# Antibody edits against an antitoxin Xre/MbcA/ParS toxin-binding domain-containing protein

Target, from Gammaproteobacteria: MTGTFDVRYAKALEHAERVLGGRRVAERWMLTPRLGLEGRRPVDLLGNQEDFELLETFLQRIEYGVYH

Starting Fv, numbered sequentially along each chain: VH: EVQLVQSGAEVKKPGASVKVSCKASGYTFTSDYMHWVRQAPGQGLEWIGYIYPSDGYTTYRRKFQGRVTMTADTSTSTVYMELSSLRSEDTAVYYCARLLDDSLSDPVEAYWGQGTLVTVSS VL: DVQVTQSPSSLSASVGDRVTITCRSSQSLDNDDVLSLLSWYLHKPGKAPQLLIYEVSNRASGVPDRFSGSGSGTDFTLTISSLQPEDFATYYCQQQVGRQYTFGQGTKVEIK

In silico complex, binder last:
């Protein structure tokens, strides 16, 4: 069960893909520092559950801001 | 080699529905989005929406919401687009397409079906 | 809804000419959390559209280097550095903003 990071990555990427509209843009987004994450890259929030939940919440806020 | 083969031309009366098929081959069917785009005579390209075949997720252009339904059959690698309550302005060539191959390989390609003419006339 | 407007709607040109087509989005994204991606397609009657440029400036597979794309924000340009006989066609920009895709109205490039 050495795949906890891999499980979080897969979930975050799938969510980002749906929010951002494609796999290519989501992969780039995951690797790019985000102002809304205090300059951290989304991929760097996958190391523990609390940071992962912050990333998921951030994606939810982007979706509401873009599509509402 | 990627191929998208569409069903044949259709003639419909106003108020009817049409269901166009798009059979995919040459790639993993569930690995990419399938878009539908149409072109009415003398008009430009118009995006209709897409489906992700793996889980059936769809997004439609607002103009078509409520009249269009896209489905996928993974056992036959086929996507369907059904457009209901047809009007004469729905007369167009309908294309299925992988608009941007969402692979992470460069350079990228797009793949389009041959098009299906749908004619709506009284 | 995001709209994209091409300019010009049509143009006449000769083989060897430099051709420039512009595409303007009706909205600019002011934050860096959502990407606005722009592609260019070539379309000839009776044929399927052909991808030329993706992600603003990248040439698709097999596309000659006389085609180039540039731009940012709301303003994007397709340039054909030296028009060839096979380049007489209608050109479309296509914008992706999140889950929504929009084609421009097209620019018909005709022989002078």
């Amino acid at each position: 069960m050495t795949g906890t990071f891999d499980v979080r990555y897969a979930k975050a990427l799938e969510h980002a893909e749906r929010v951002l509209g494609g796999r290519r843009v989501a992969e780039r987004w995951m690797l790019t520092p985000r102002l809304g994450l205090e300059g951290r890259r989304p991929v760097d929030l996958l190391g523990n559950q609390e940071d992962f939940e912050l990333l998921e919440t951030f994606l939810q806020r982007i979706e509401y801001g873009v599509y509402h | 080699e990627v191929q998208l083969v569409q069903s044949g031309a259709e003639v419909k009366k106003p108020g009817a529905s049409v269901k166009v098929s798009c059979k995919a081959s040459g790639y993993t069917f569930t690995s990419d989005y399938m878009h539908w785009v149409r072109q009415a005579p003398g008009q430009g390209l118009e995006w209709i929406g897409y489906i992700y075949p793996s889980d059936g997720y769809t997004t439609y252009r607002r103009k078509f919401q409520g009249r269009v339904t896209m489905t996928a059959d993974t056992s036959t690698s086929t996507v369907y687009m059904e457009l209901s309550s047809l009007r004469s302005e729905d007369t167009a060539v309908y294309y299925c397409a992988r608009l941007l191959d969402d692979s992470l390989s460069d350079p990228v390609e797009a793949y389009w079906g041959q098009g299906t003419l749908v004619t709506v006339s009284s | 809804d995001v709209q994209v407007t091409q300019s010009p709607s049509s143009l006449s040109a000769s083989v060897g000419d430099r051709v420039t087509i512009t595409c303007r989005s009706s909205q600019s994204l002011d934050n860096d959390d959502v990407l606005s991606l722009l592609s260019w397609y070539l379309h000839k009657p009776g044929k399927a559209p052909q991808l030329l440029i993706y992600e603003v400036s990248n040439r698709a597979s097999g596309v000659p280097d006389r085609f180039s794309g540039s731009g940012s924000g709301t303003d994007f340009t397709l340039t054909i550095s030296s028009l060839q006989p096979e380049d007489f066609a209608t050109y479309y920009c296509q914008q992706q903003v999140g889950r929504q895709y929009t084609f421009g109205q097209g620019t018909k490039v005709e022989i002078k």

All structures and binding outcomes here are computed predictions, not experimental measurements.

## The heavy-chain loops and the V66 patch

Step 1 makes H:L104I/L:V34G (H: and L: mark the heavy and light chains; target residues are unprefixed). H:L104 rests against R24 and E27, and L:V34 against V66. If these edits go ahead, the starting design is predicted to remain much the better binder. The variant has no reliable placement, so contacts cannot explain why.

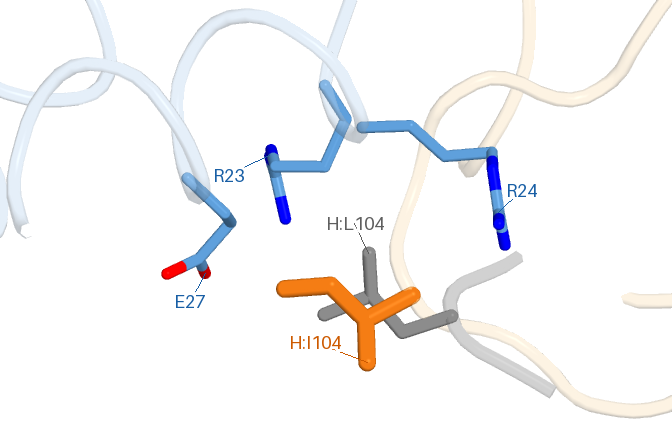
H:L104I, overlaid on the earlier pose, with the old side chain gray, the new orange and target residues R23, R24 and E27 blue. Throughout, dashed lines are the polar contacts of just the one model drawn; the description keeps to bonds found in a majority of the models.

Step 2, H:D55Y/H:S103W, replaces a salt-bridge partner of R18 and a serine whose backbone hydrogen-bonds to R24. Predicted binding shows a large loss. No dependable complex emerges, perhaps because the aromatic rings lack room.

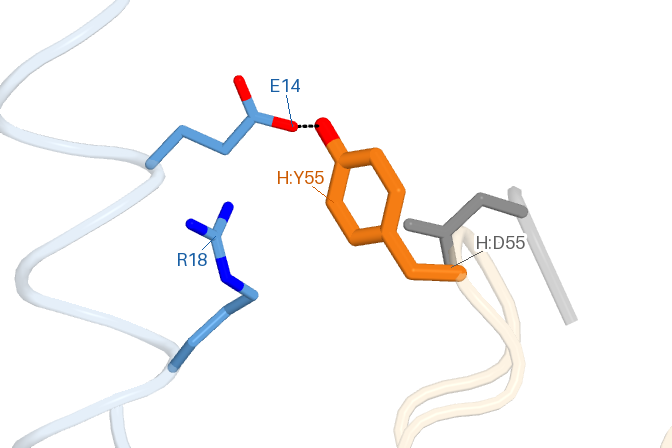
H:D55Y with E14 and R18.

Step 3 makes H:Y57N/L:G98P. The tyrosine lies against R18, while the glycine grazes V19, L20, G21 and Y67. Modelled engagement persists about unchanged, and the starting design stays. Proline meets L20 and V66, but asparagine holds no lasting contact, and the H:D55–R18 and L:R99–E63 salt bridges disappear. These changes may cancel.

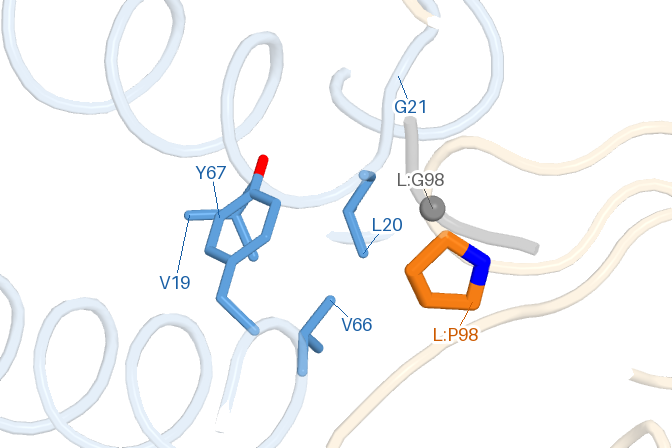
L:G98P with V19, L20, G21, V66 and Y67.

Step 4 makes H:D102S/L:V97Y. H:D102 touches G22 and R23 and hydrogen-bonds to the backbone of R23 and R24, close to E17; L:V97 brushes Y67. With these edits, the starting design is predicted to be outperformed, and both carry forward. Serine forms a backbone-to-backbone hydrogen bond with R24, and tyrosine reaches V66. Relief of repulsion from the acidic E17, added hydrophobic packing, or both may be responsible.

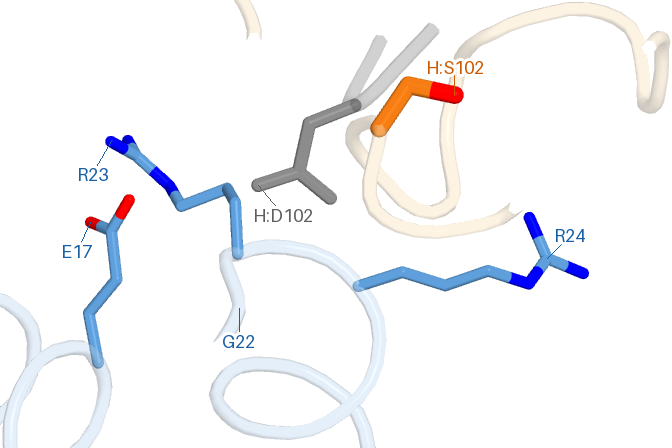
H:D102S with E17, G22, R23 and R24.

## The light-chain loops facing E63 and W29

Step 5, L:G98A/L:R99L, replaces the loosely contacting glycine and an arginine that pairs with E63, lies against G21 and Y67, and hydrogen-bonds to Y67 and the R18 backbone. Computed binding falls far below the best design so far. The variant cannot be placed reliably; leucine's lack of charge may contribute.

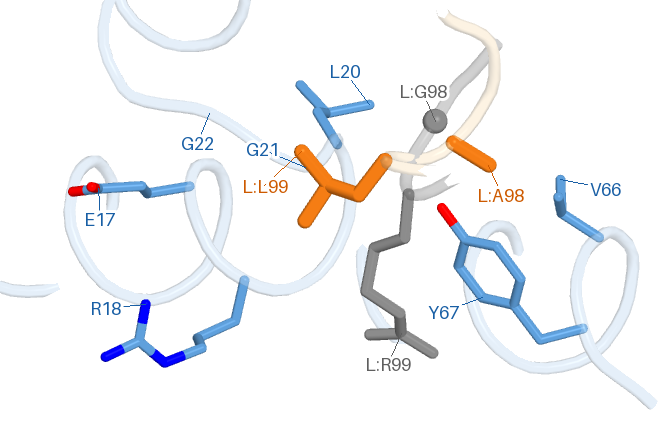
L:G98A/L:R99L, overlaid on the earlier pose, with R18, G21, V66 and Y67.

Step 6, L:D33E/L:R99S, changes the same arginine and an aspartate that touches I62 and bonds through its backbone to W29. Predicted engagement wanes sharply, again without a trustworthy pose. Losing the arginine is a plausible shared cause, although neither step isolates it.

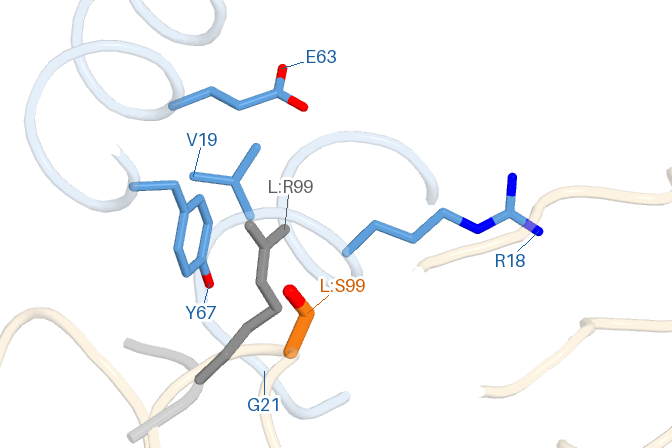
L:R99S with R18, G21, E63 and Y67.

Step 7 makes H:D101E/L:D30E/L:L35E. H:D101 shares a backbone hydrogen bond with R23, L:D30 has no stable contact, and L:L35 lies against V25, R28 and W29. With these edits, the best design so far is predicted to be surpassed, and all three are kept. L:E35 retains V25 and forms a salt bridge with R34, while L:D33 gains contacts with R34 and L35. H:E101 only grazes R24 and L:E30 remains unengaged, making charge pairing with R34 the likeliest, though unproven, explanation.

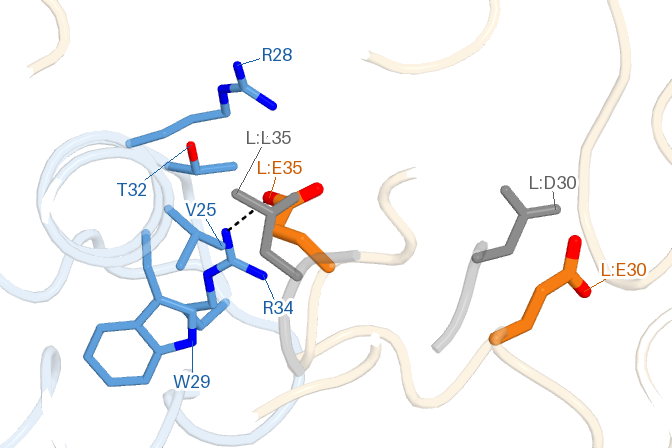
L:D30E/L:L35E with V25, R28, W29 and R34.

## The G21–G22 turn and its flanking helices

Step 8 makes H:Y33F/L:R99G. H:Y33 hydrogen-bonds to E17 and R18 and touches G22; L:R99 links R18, E63 and Y67. The computed result is a loss of binding. Phenylalanine lies across E17, R18, G21 and G22 without hydrogen bonds, and glycine bonds to the V19 backbone. H:Y57 picks up a hydrogen bond to E63, but this probably cannot replace the arginine's combination of charge and packing.

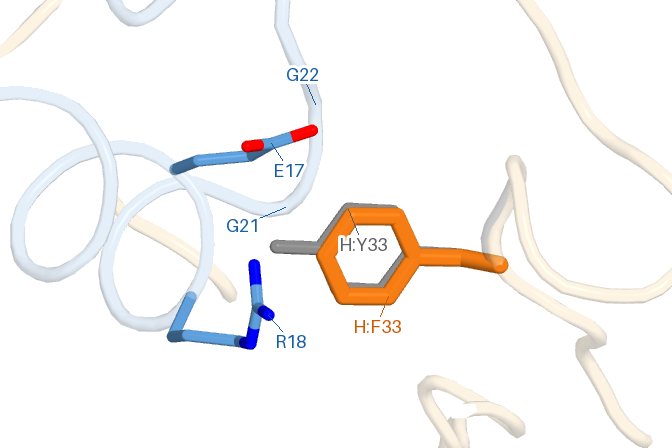
H:Y33F with E17, R18, G21 and G22, the old binder overlaid on the new pose.

Step 9 makes H:Y50N/L:E35H. H:Y50 covers G21 and bonds to its backbone, while L:E35 engages V25 and R34. Modelled engagement weakens greatly. Neither replacement keeps a stable contact, and H:Y33 loses its bond to E17. Asparagine may be too short, and mostly neutral histidine a poor partner for R34.

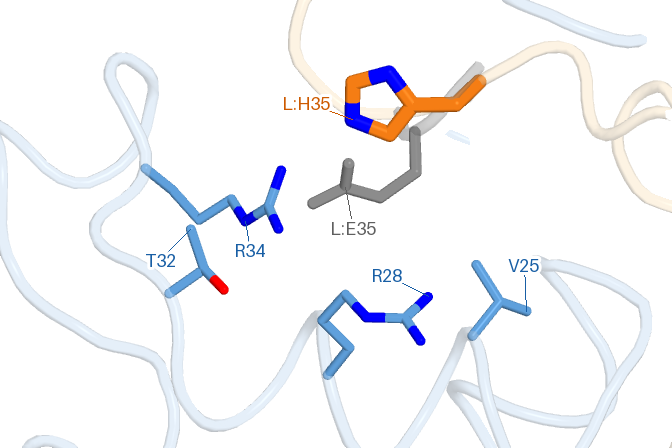
L:E35H with V25, R28, T32 and R34.

Step 10 makes H:E101D/H:L104F/L:Y97L. H:L104 lies along R24, E27 and R28, whereas H:E101 only skims R24, and L:Y97 now only skims V66 and Y67. If these edits go ahead, the best design so far is expected to bind far better than the variant. Phenylalanine keeps leucine's contacts, aspartate remains marginal and L:L97 disengages. Such small differences do not explain so large a loss.

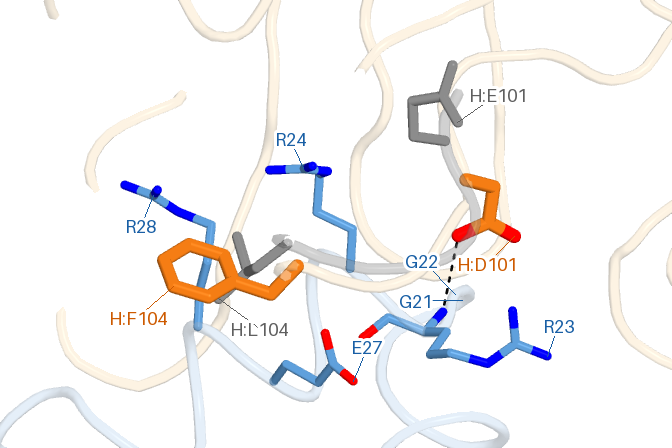
H:E101D/H:L104F with G22, R23, R24, E27 and R28.

Step 11 makes H:S102D/L:Q96H. The serine brushes R23 and R24, and the glutamine hydrogen-bonds to the L20 backbone. Predicted binding shows a large loss. Histidine keeps that bond and adds V25, while aspartate touches as little as serine. Restoring an acid in the neighbourhood of E17 may be costly, consistent with step 4, but no such repulsion is seen here.

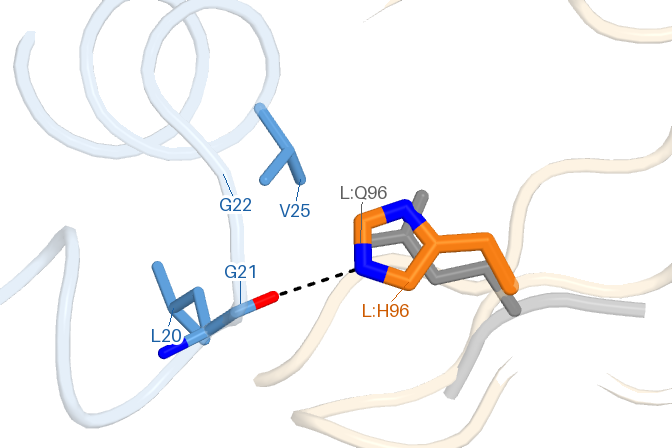
L:Q96H with L20, G21, G22 and V25.

Step 12, H:Y52F/H:D55P, alters a tyrosine that grazes R18 and the aspartate paired with that arginine. Predicted engagement wanes. Neither new residue holds the target, and H:Y33 loses its bond to R18. The missing salt bridge may matter, but step 3 loses it without net cost, so proline's constraint on the loop is another candidate.

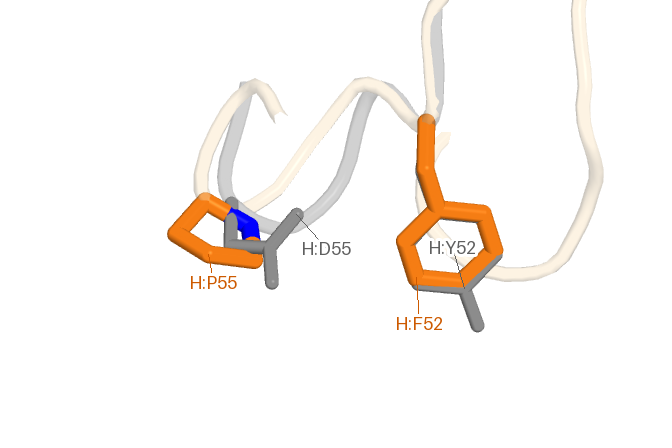
H:Y52F/H:D55P, the old binder overlaid on the new pose, with no target residue near enough to draw.

Step 13, H:S102Q/L:Y97L, changes a serine in slight contact with R23 and R24 and a tyrosine in slight contact with V66 and Y67. Against this variant, the best design so far is predicted to remain the better binder. Glutamine bonds backbone to backbone with R24, and leucine grazes only Y67. The contacts explain little, though L:Y97L also accompanies the loss in step 10.

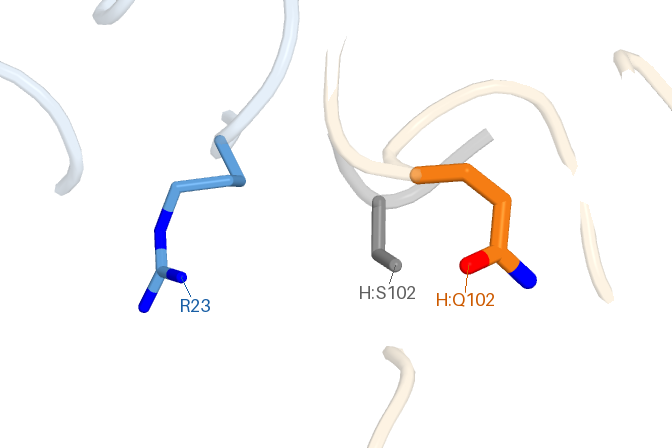
H:S102Q with R23.

Step 14 makes H:Y33D/H:Y52A. H:Y33 engages E17, R18 and G22, while H:Y52 brushes R18. Computed binding is roughly at parity, and the edits are not kept. Aspartate merely skims G21 and alanine R18. Both rings appear dispensable, perhaps because new bonds from H:S102 to R24 and L:Q96 to G21 compensate.

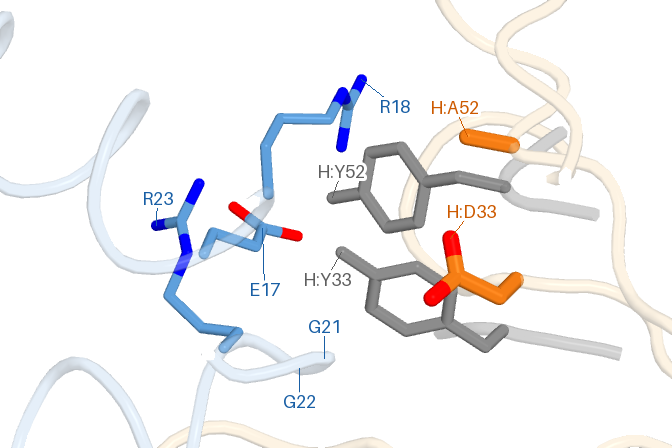
H:Y33D/H:Y52A with E17, R18, G21, G22 and R23.

## The R34–G36 loop

Step 15 makes H:Y57R/L:D33Y. H:Y57 rests on R18; L:D33 nestles against R34, L35 and F58, hydrogen-bonding to W29 and the backbone of L35 and G36. Modelled engagement drops steeply. L:Y33 shifts to I62 and V66, and H:R57 stays against R18, which loses its salt bridge to H:D55. A ring may not fit the aspartate's niche, and arginine beside arginine may repel.

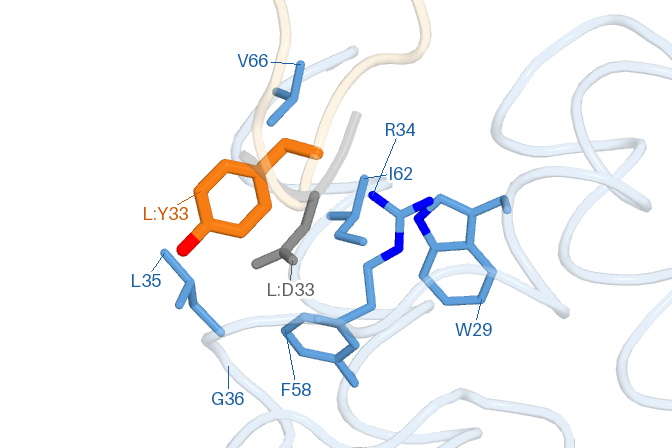
L:D33Y with W29, R34, L35, G36, F58, I62 and V66.

Step 16 makes H:Y52N/L:D32P. H:Y52 grazes R18, while L:D32 touches L35 and bonds through its backbone to R34. With these edits, the best design so far is predicted to be outperformed, and both carry forward. Proline keeps L35 but loses the R34 bond, asparagine skims E17, and L:R99 settles against R18. The contacts offer no clear cause; proline may stiffen the loop in a useful shape.

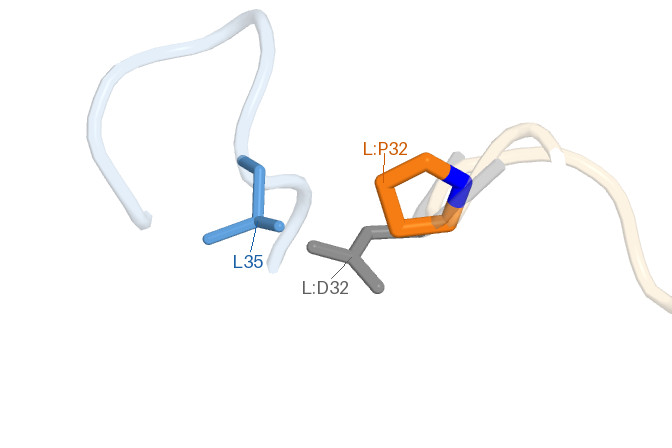
L:D32P with L35.

Step 17, L:D33Q/L:R99D, replaces the aspartate bonded to L35 and G36 and the arginine linking R18, E63 and Y67. The predicted result is a large loss of binding. Glutamine contacts W29, R34, F58 and I62 but lacks the bonds to L35 and G36, and L:D99 retains only Y67. Both the lost bonds and the reversed charge of E63's partner plausibly contribute.

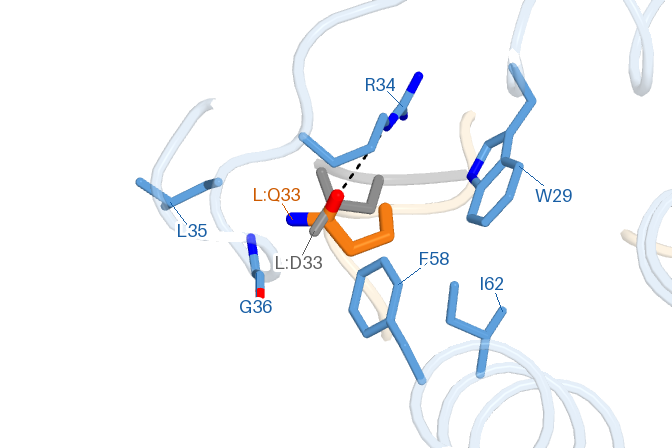
L:D33Q with W29, R34, L35, G36, F58 and I62.

## The whole interface

The best design overall comes from step 16 and carries H:Y52N/H:D101E/H:D102S/L:D30E/L:D32P/L:L35E/L:V97Y. It is predicted to bind far better than the starting design, with moderate confidence in its interface.

Final design: VH: EVQLVQSGAEVKKPGASVKVSCKASGYTFTSDYMHWVRQAPGQGLEWIGYINPSDGYTTYRRKFQGRVTMTADTSTSTVYMELSSLRSEDTAVYYCARLLESSLSDPVEAYWGQGTLVTVSS VL: DVQVTQSPSSLSASVGDRVTITCRSSQSLENPDVESLLSWYLHKPGKAPQLLIYEVSNRASGVPDRFSGSGSGTDFTLTISSLQPEDFATYYCQQQYGRQYTFGQGTKVEIK

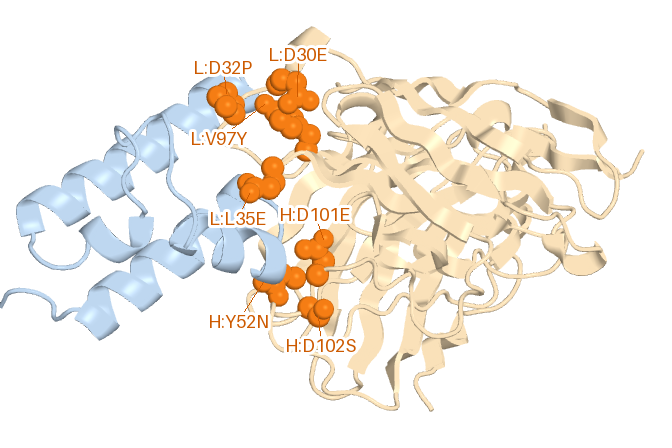
The final complex, with the target pale blue, the binder pale orange and side chains that differ from the start as orange spheres.

Because edits always come in groups, preferences at single positions remain inferences. The predictions favor complementary charges: arginine at L:99 for E63, glutamate at L:35 for R34 and, less certainly, aspartate at H:55 for R18. The unedited L:E55 likewise pairs with R24 and R28. They also favor a short aspartate at L:33 to bond to the L35–G36 backbone, with proline before it, a small neutral serine at H:102, leucine at H:104 along R24, E27 and R28, and tyrosine at L:97 beside V66.

H:33 and H:52 appear able to do without aromatic rings. The predictions argue against replacing L:R99, enlarging L:D33, reshaping H:L104, returning an acid to H:102, or crowding H:55 and H:103 together with bulky rings.